The target is CutA, a bacterial divalent-cation tolerance protein: MSAEPQAVVVLSTAPSPEVAAQVARELVDAELAACVNVVPGVRSIYRWQGKVHDEGELLLVIKTTPALQERLLEKLAQVHPYDVPEGLALPTQGGSPAYLRWIHEVTA

The starting design is a 74-residue minibinder: EFLVRDDATEEQRAAVRAYEREAMRLFRAGDRAGMRAVARAIIDVLGYHRMTNEAAIERLFRVFVAYIRRQVNQ

Computed backbone of the complex, before any changes:
Amino acid sequence: MSAEPQAVVVLSTAPSPEVAAQVARELVDAELAACVNVVPGVRSIYRWQGKVHDEGELLLVIKTTPALQERLLEKLAQVHPYDVPEGLALPTQGGSPAYLRWIHEVTA
Amino acid sequence: EFLVRDDATEEQRAAVRAYEREAMRLFRAGDRAGMRAVARAIIDVLGYHRMTNEAAIERLFRVFVAYIRRQVNQ
Repeated sequence: MSAEPQAVVVLSTAPSPEVAAQVARELVDAELAACVNVVPGVRSIYRWQGKVHDEGELLLVIKTTPALQERLLEKLAQVHPYDVPEGLALPTQGGSPAYLRWIHEVTA
Repeated sequence: EFLVRDDATEEQRAAVRAYEREAMRLFRAGDRAGMRAVARAIIDVLGYHRMTNEAAIERLFRVFVAYIRRQVNQ
């Protein structure tokens, strides 16, 4: 059996639909991400500069490859308007073969 | 309404609308520096205290100019 390619899912957030779309487009246009899902309705509760905040955000579900995840995280930090944006890389243990191949093809 | 999220108060929305009217005036006058100041004011009134990456905010400013251009051309 041939080895299947691997993927990495990167989770990030955005404060508004415009920021989410901007960040997503930058990553896809740079061919660092195959796809970014923008998921509204996130409630973010967090501490920042001594205060607890409770704010609406959008979740970015970013699909990339193990080879590109570091470059993707660097680009994310560059284009995201937060100085400290969320960027958590989760390697996949598997996936549908056609989808995994597609991820690699569009980011090659 | 630029950058407005679902949980914005009516006071914040009204302030953003007023800033957008000013940005439209500045756009027609060709005053890009004034438009940058207005975009910053929108970020501030909406409470986006984590938006401090100035290079990335400048990229977002180009989105703001395009948005205001569409409003002027309606």

The site on CutA combines a helix bearing Glu18, Val19 and Gln22, strands bearing Tyr46, Trp48, His53, Glu55 and Glu57, and a loop from His80 to Asp83. The binder meets it with its N-terminal loop, a central loop around residues 48 to 53, and helix 3. All structures and binding effects here are computed, and none is measured in a laboratory. Each mutant carries one or more swaps in the binder and is built on, and compared with, the running best, initially the starting design.

Binder Arg5 rests against target Glu55, while binder Arg50 lies against target Tyr46, Trp48 and Tyr82 and hydrogen-bonds to the Val84 backbone. Would p.Arg5Gln/p.Arg50Pro be predicted to bind less well than the running best?

Result: Yes, far less well, and the mutant cannot be reliably placed on the target. Proline probably cannot reach across the aromatic cluster as arginine does, though either swap could contribute.

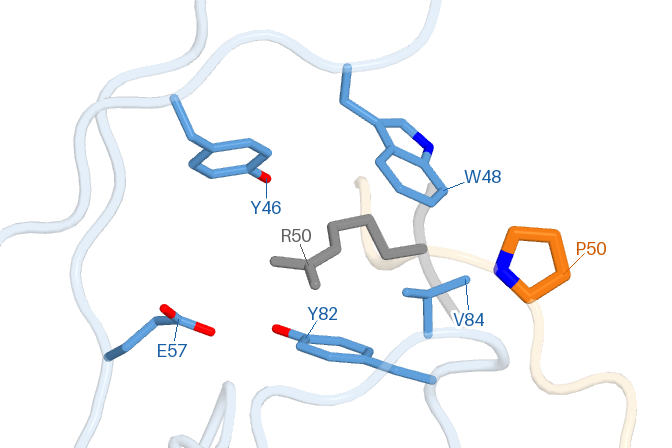
The p.Arg50Pro swap laid onto the earlier pose, with the old side chain gray, the new one orange, and target residues including Tyr46, Trp48 and Tyr82 blue. Throughout, dashed lines are the polar contacts of just the one model drawn; the text follows the consensus of the predictions, so the two can differ.

Asp6, in the binder's N-terminal loop, has no lasting contact with CutA. What's the binding verdict on p.Asp6Trp?

Result: Indifferent, with no real change predicted. The tryptophan covers target Gly41, Val42, Arg43 and Gly56 and hydrogen-bonds to the Val42 backbone. The contacts do not explain why this brings no gain, and the swap is set aside.

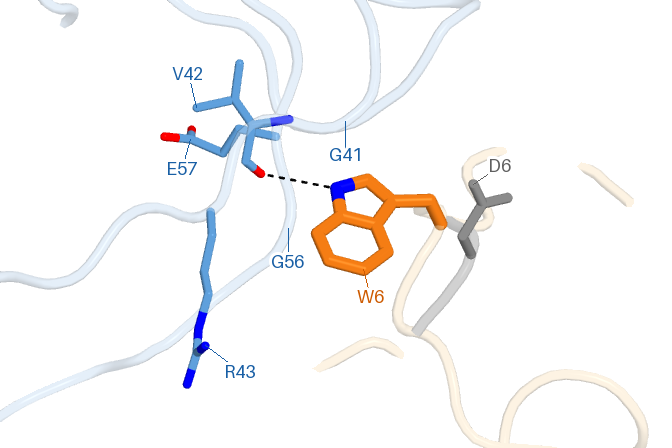
The p.Asp6Trp swap with target Gly41, Val42, Arg43 and Gly56.

Binder His49 hydrogen-bonds to target Tyr46 and His53, and binder Thr52 to target Pro81 and Asp83. On helix 3, Ala56 meets target Val79 and His80, and Val63 grazes target Gln22. Does p.His49Thr/p.Thr52Asp/p.Ala56Tyr/p.Val63Thr show enhanced predicted affinity over the running best?

Result: No, diminished, with no dependable binding geometry. Losing the histidine's bonds or putting an acid beside target Asp83 may be responsible, but the swaps cannot be separated.

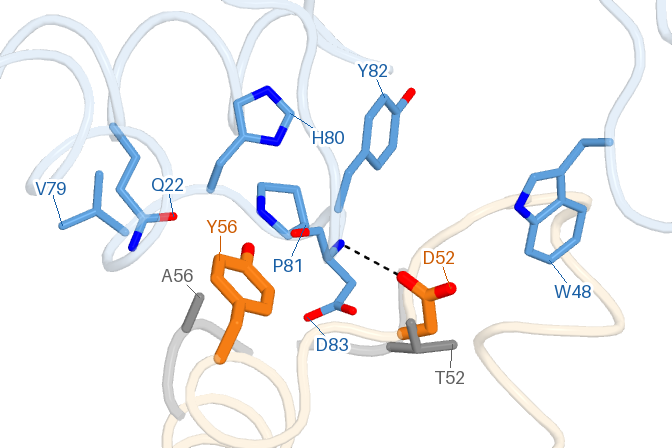
The p.Thr52Asp/p.Ala56Tyr swaps with target Val79, His80, Pro81 and Asp83.

Phe2, near the binder's N-terminus, leans on target Glu18. Would p.Phe2Ala be expected to bind less well than the running best?

Result: Yes, less well, and its placement becomes uncertain. A methyl group is probably too short to support this end of the binder against the target helix.

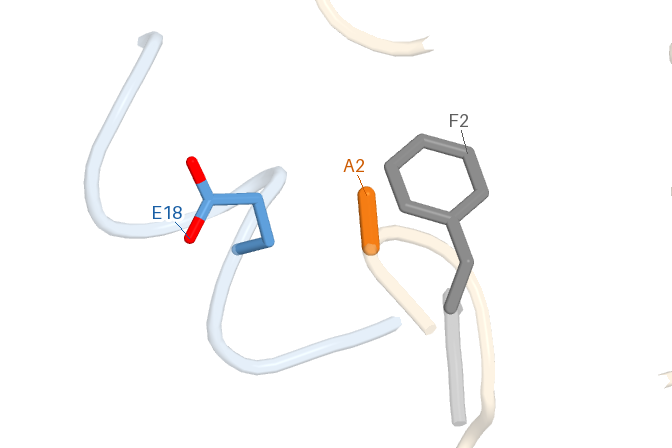
The p.Phe2Ala swap with target Glu18.

Besides making hydrogen bonds, binder His49 nestles against target Trp48 and His53. Binder Leu60 touches target Val19. What's the binding verdict on p.His49Tyr/p.Leu60Val?

Result: Unfavorable, with much weaker predicted binding and no convincing complex. Tyrosine may be too long for the histidine's niche, and valine may fall short of target Val19.

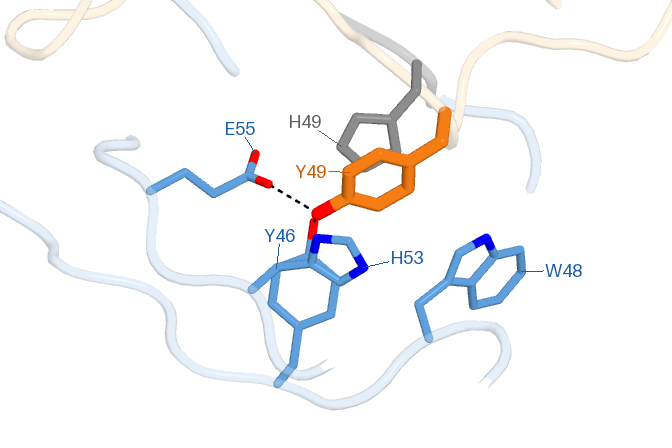
The p.His49Tyr swap with target Tyr46, Trp48 and His53.

Met24, on binder helix 1, makes no regular contact, whereas Met51 in the central loop sits against target Pro81 and Tyr82. Does p.Met24Arg/p.Met51Phe show enhanced computed affinity?

Result: No, diminished, and no clear binding mode emerges. Its place at the interface makes position 51 the likelier cause, though this pair alone cannot establish that.

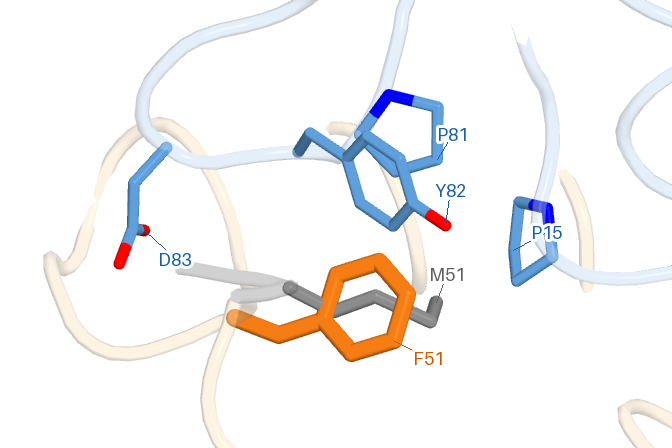
The p.Met51Phe swap with target Pro81 and Tyr82.

Binder Leu3 skims target Ser16, Glu18 and Val19, and binder Arg5 meets target Glu55. On helix 3, Ala56 touches target Val79 and His80, and Arg59 forms a salt bridge with target Glu26. Would p.Leu3Phe/p.Arg5His/p.Ala56Ile/p.Arg59Tyr be predicted to bind less well?

Result: Yes, far less well, without a trustworthy pose. Removing a charge pair while adding bulk beside the target loop is one plausible explanation.

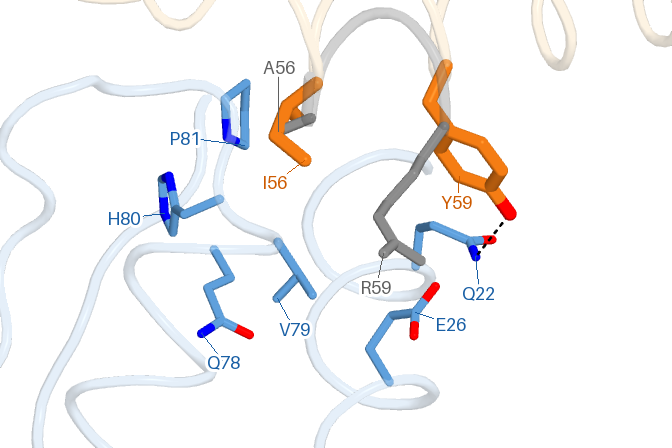
The p.Ala56Ile/p.Arg59Tyr swaps with target Glu26, Val79 and His80.

Binder Met51 lays a flexible chain against target Pro81 and Tyr82. What's the binding verdict on p.Met51Phe alone?

Result: Unfavorable, with weaker predicted binding and an unresolved pose. This swap is harmful even without p.Met24Arg, perhaps because a rigid ring cannot follow the surface as methionine does.

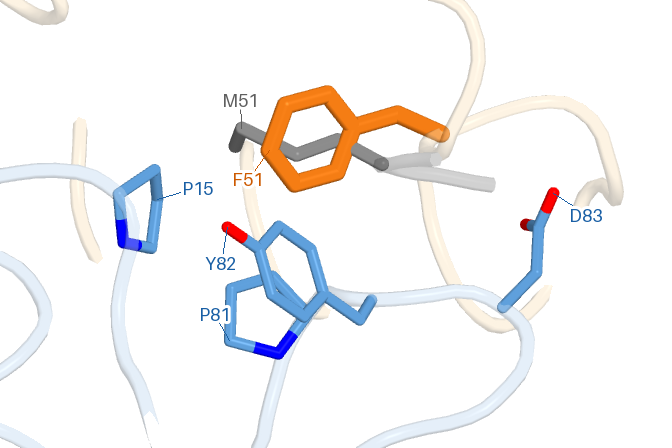
The p.Met51Phe swap with target Pro15, Pro81, Tyr82 and Asp83.

Binder Asn53 hydrogen-bonds to target Asp83 and the backbone of Ala77, His80 and Pro81. Binder His49 engages the aromatic cluster, while binder Leu3 and Ile57 only brush the target's helix and Pro81, respectively. Does p.Leu3Trp/p.His49Leu/p.Asn53Glu/p.Ile57Val show enhanced predicted affinity?

Result: No, greatly diminished, and the binder finds no settled position. Leucine cannot make histidine's side-chain hydrogen bonds, and glutamate may fit the target loop poorly, but no swap is isolated.

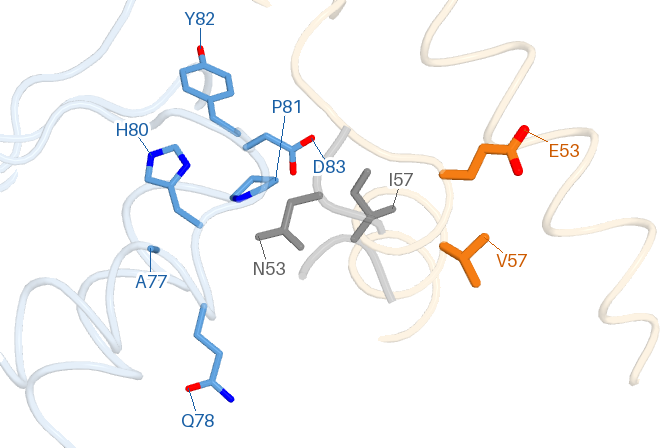
The p.Asn53Glu/p.Ile57Val swaps laid onto the earlier pose, with target His80, Pro81 and Asp83.

Binder Tyr48 rests on target Pro15, and binder Asn53 bonds along the target loop. Would p.Tyr48His/p.Asn53Tyr be expected to bind less well than the running best?

Result: Yes, far less well, with no reliable model of the complex. A large ring at position 53 may crowd the loop, and histidine may cover target Pro15 less effectively.

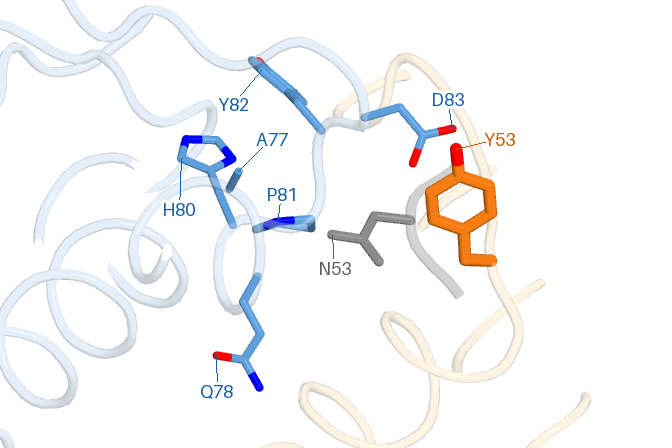
The p.Asn53Tyr swap laid onto the earlier pose, with target Ala77, His80, Pro81 and Asp83.

Binder Leu3 lightly touches the target helix, and binder Gly47 grazes target Glu55. Binder Arg50 spans the aromatic cluster, and binder Leu60 meets target Val19. What's the binding verdict on p.Leu3His/p.Gly47Phe/p.Arg50Met/p.Leu60Val?

Result: Unfavorable, with much weaker computed binding and uncertain contacts. Methionine lacks the positive charge that suits aromatic faces and nearby acids, and replacing glycine may strain the central loop.

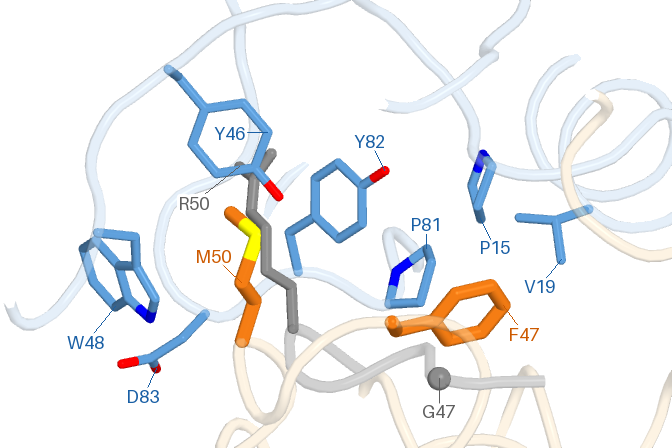
The p.Gly47Phe/p.Arg50Met swaps with target Tyr46, Trp48 and Tyr82.

Binder Met51 offers target Pro81 and Tyr82 a nonpolar surface. Does p.Met51Arg show enhanced predicted affinity over the running best?

Result: No, sharply diminished, and the mutant cannot be placed with confidence. Arginine is also flexible, so its charge and greater length are the likely problems.

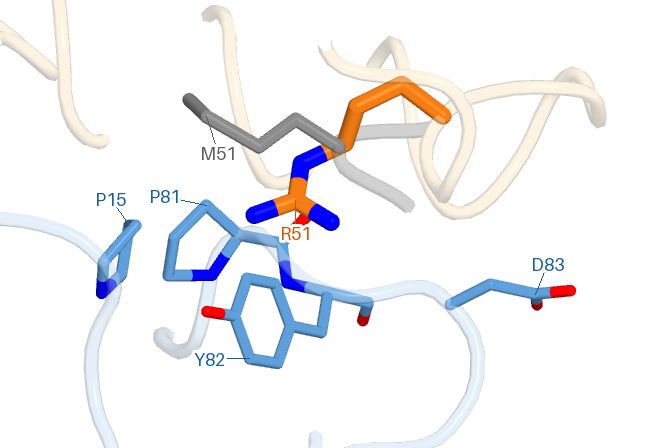
The p.Met51Arg swap with target Pro15, Pro81 and Tyr82.

Leu60, on binder helix 3, contacts target Val19. Would p.Leu60Phe be predicted to bind less well?

Result: No, it is predicted to bind better, and it becomes the running best. The ring reaches both Val19 and Pro81 of the target, probably filling nonpolar space between helix and loop. The pose shifts: binder Phe2 and Leu3 gain contacts with target Glu18, and binder His49 bonds to target Glu55, while binder Thr52 and Asn53 give up some hydrogen bonds to the target backbone.

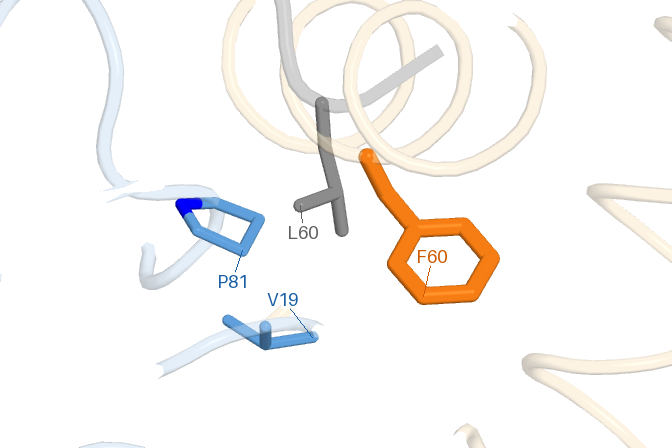
The p.Leu60Phe swap with target Val19 and Pro81, the old binder laid onto the new pose.

Binder Phe2 now both touches target Glu18 and shares a backbone hydrogen bond with it, and binder Val63 lies against target Val19 and Gln22. What's the binding verdict on p.Phe2Leu/p.Val63Ile?

Result: Favorable, with stronger predicted binding, and both swaps carry forward. Leu2 keeps the contacts with target Glu18 and bonds through its backbone to target Ser16. Ile63 additionally reaches target Pro81, and binder Arg50 gains hydrogen bonds to target Tyr46 and Tyr82. Fuller packing beside binder Phe60 may help, though neither swap can claim sole credit.

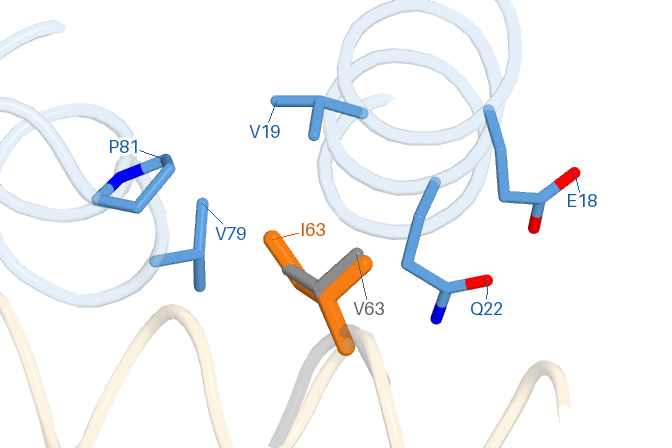
The p.Val63Ile swap with target Val19, Gln22 and Pro81.

Binder Leu2 engages target Ser16 and Glu18. Arg70, on helix 3, forms a salt bridge with target Glu18 and a hydrogen bond with Gln22, close to the target's like-charged Arg25. Does p.Leu2Phe/p.Arg70Met show enhanced modelled affinity?

Result: No, diminished. Phe2 still touches target Glu18 but lacks the backbone bonds, and Met70 makes only glancing contact. The lost polar interactions probably outweigh any relief from charge repulsion.

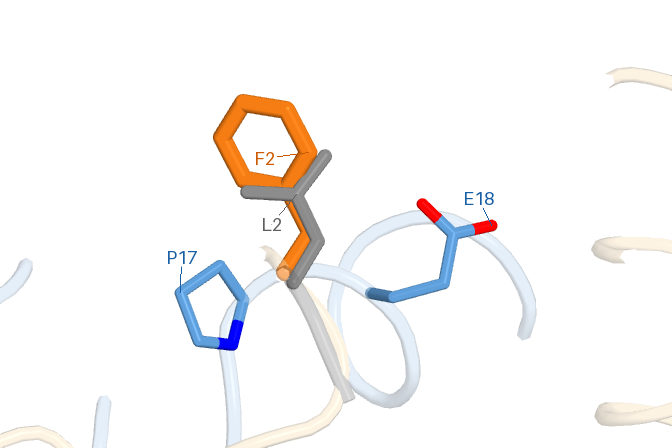
The p.Leu2Phe swap with target Pro17 and Glu18.

Binder Leu2 bonds to target Ser16 and Glu18, and binder Asp6 skims target Pro17, Pro40 and Gly41. Binder Asn53 bonds to target Asp83, while Arg62 on helix 3 has no steady partner. Would p.Leu2Lys/p.Asp6Trp/p.Asn53Asp/p.Arg62Lys be expected to bind less well?

Result: No, it is expected to bind better, and all four swaps enter the running best. Trp6 covers target Gly41 to Arg43 and Gly56, bonding to the backbone of target Val42 and Glu57. Lys2 retains the backbone bond to target Glu18, Asp53 keeps one to target Asp83 despite their like charges, and Lys62 stays unengaged. Trp6 is a tempting explanation, but alone it makes no real difference to the starting design, so the shifted pose or its companion swaps may matter.

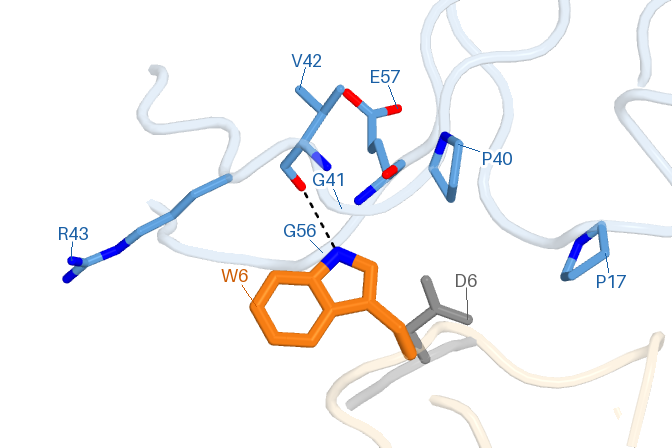
The p.Asp6Trp swap with target Gly41, Val42, Arg43, Gly56 and Glu57.

Ala66, on binder helix 3, has no consistent contact with CutA. What's the binding verdict on p.Ala66Ile?

Result: Indifferent, with no real change in predicted binding, and the swap is not kept. Isoleucine reaches target Gln22, which may add little because binder Ile63 and Arg70 already engage it.

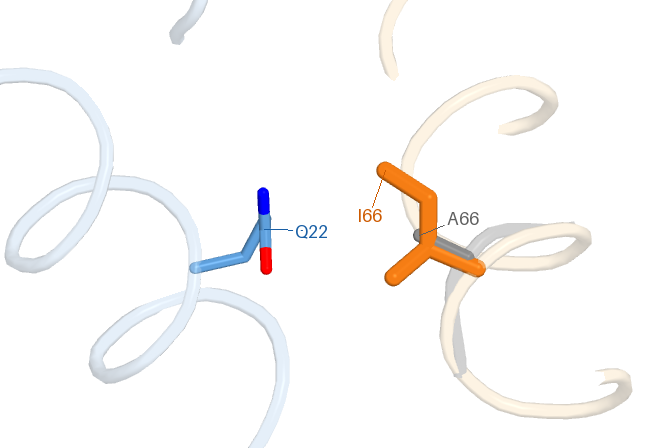
The p.Ala66Ile swap with target Gln22.

In the running best, binder Met51 still sits against target Pro81 and Tyr82. Does p.Met51Phe show enhanced predicted affinity in this setting?

Result: No, greatly diminished. The ring keeps both partners, but binder Asp53 and Ala56 lose contacts with target Asp83, and binder Phe60 leaves target Pro81. The extra bulk seems to pry neighboring residues off the target loop.

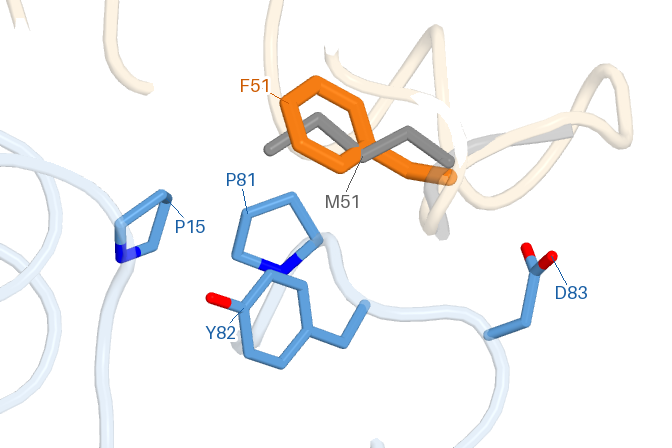
The p.Met51Phe swap with target Pro81, Tyr82 and Asp83.

Binder Met51 meets target Pro81 and Tyr82, and binder Ile63 meets target Val19, Gln22 and Pro81. Would p.Met51Phe/p.Ile63Leu be predicted to bind less well than the running best?

Result: Yes, far less well. Both positions keep their partners, and Leu63 adds a backbone bond to target Gln22. However, binder Asp53 loses its bond to target Asp83, and binder Arg59 and Phe60 part from target Pro81. The phenylalanine alone is probably enough to explain the loss.

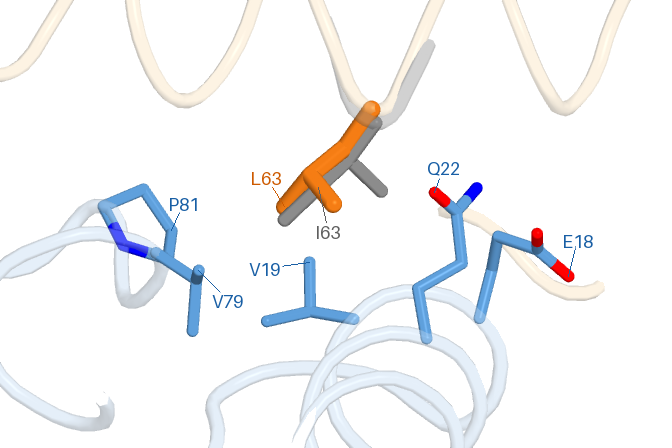
The p.Ile63Leu swap with target Val19, Gln22 and Pro81.

The overall best carries p.Phe2Lys/p.Asp6Trp/p.Asn53Asp/p.Leu60Phe/p.Arg62Lys/p.Val63Ile and is predicted to bind far better than the starting design, through a confidently modelled interface: EKLVRWDATEEQRAAVRAYEREAMRLFRAGDRAGMRAVARAIIDVLGYHRMTDEAAIERFFKIFVAYIRRQVNQ

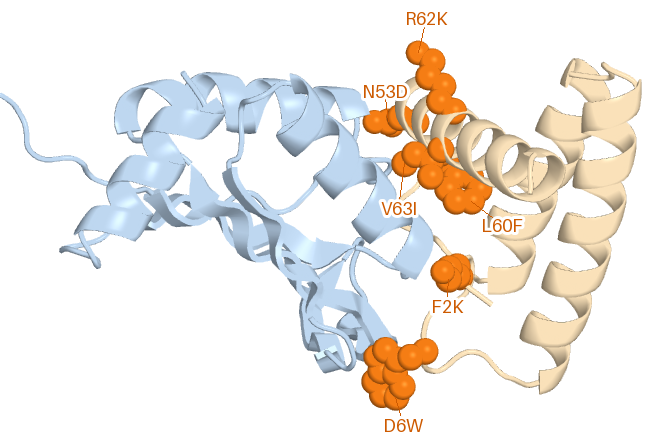
The whole final complex, with CutA pale blue, the binder pale orange, and side chains that differ from the start as orange spheres.

Against this site, the predictions favor a central loop that keeps His49, Arg50 and Met51. The histidine supplies a compact hydrogen-bonding ring, and the arginine lies against the target's aromatic cluster while forming salt bridges with target Glu55 and Glu57, though both are only ever swapped alongside other residues. The evidence is most direct at binder position 51, where flexible, uncharged methionine beats both phenylalanine and arginine.

On helix 3, the predictions favor substantial nonpolar side chains, Phe60 and probably Ile63, across target Val19 and Pro81, with binder Arg59 along the target loop and binder Arg70 paired with target Glu18. In the N-terminal loop, they favor something longer than alanine at position 2, a backbone bond to target Glu18, and possibly tryptophan at position 6. They discourage bulk or charge at position 51 and, less directly, large residues at position 53 or the replacement of His49 and Arg50. An added contact at the rim does not by itself ensure stronger predicted binding.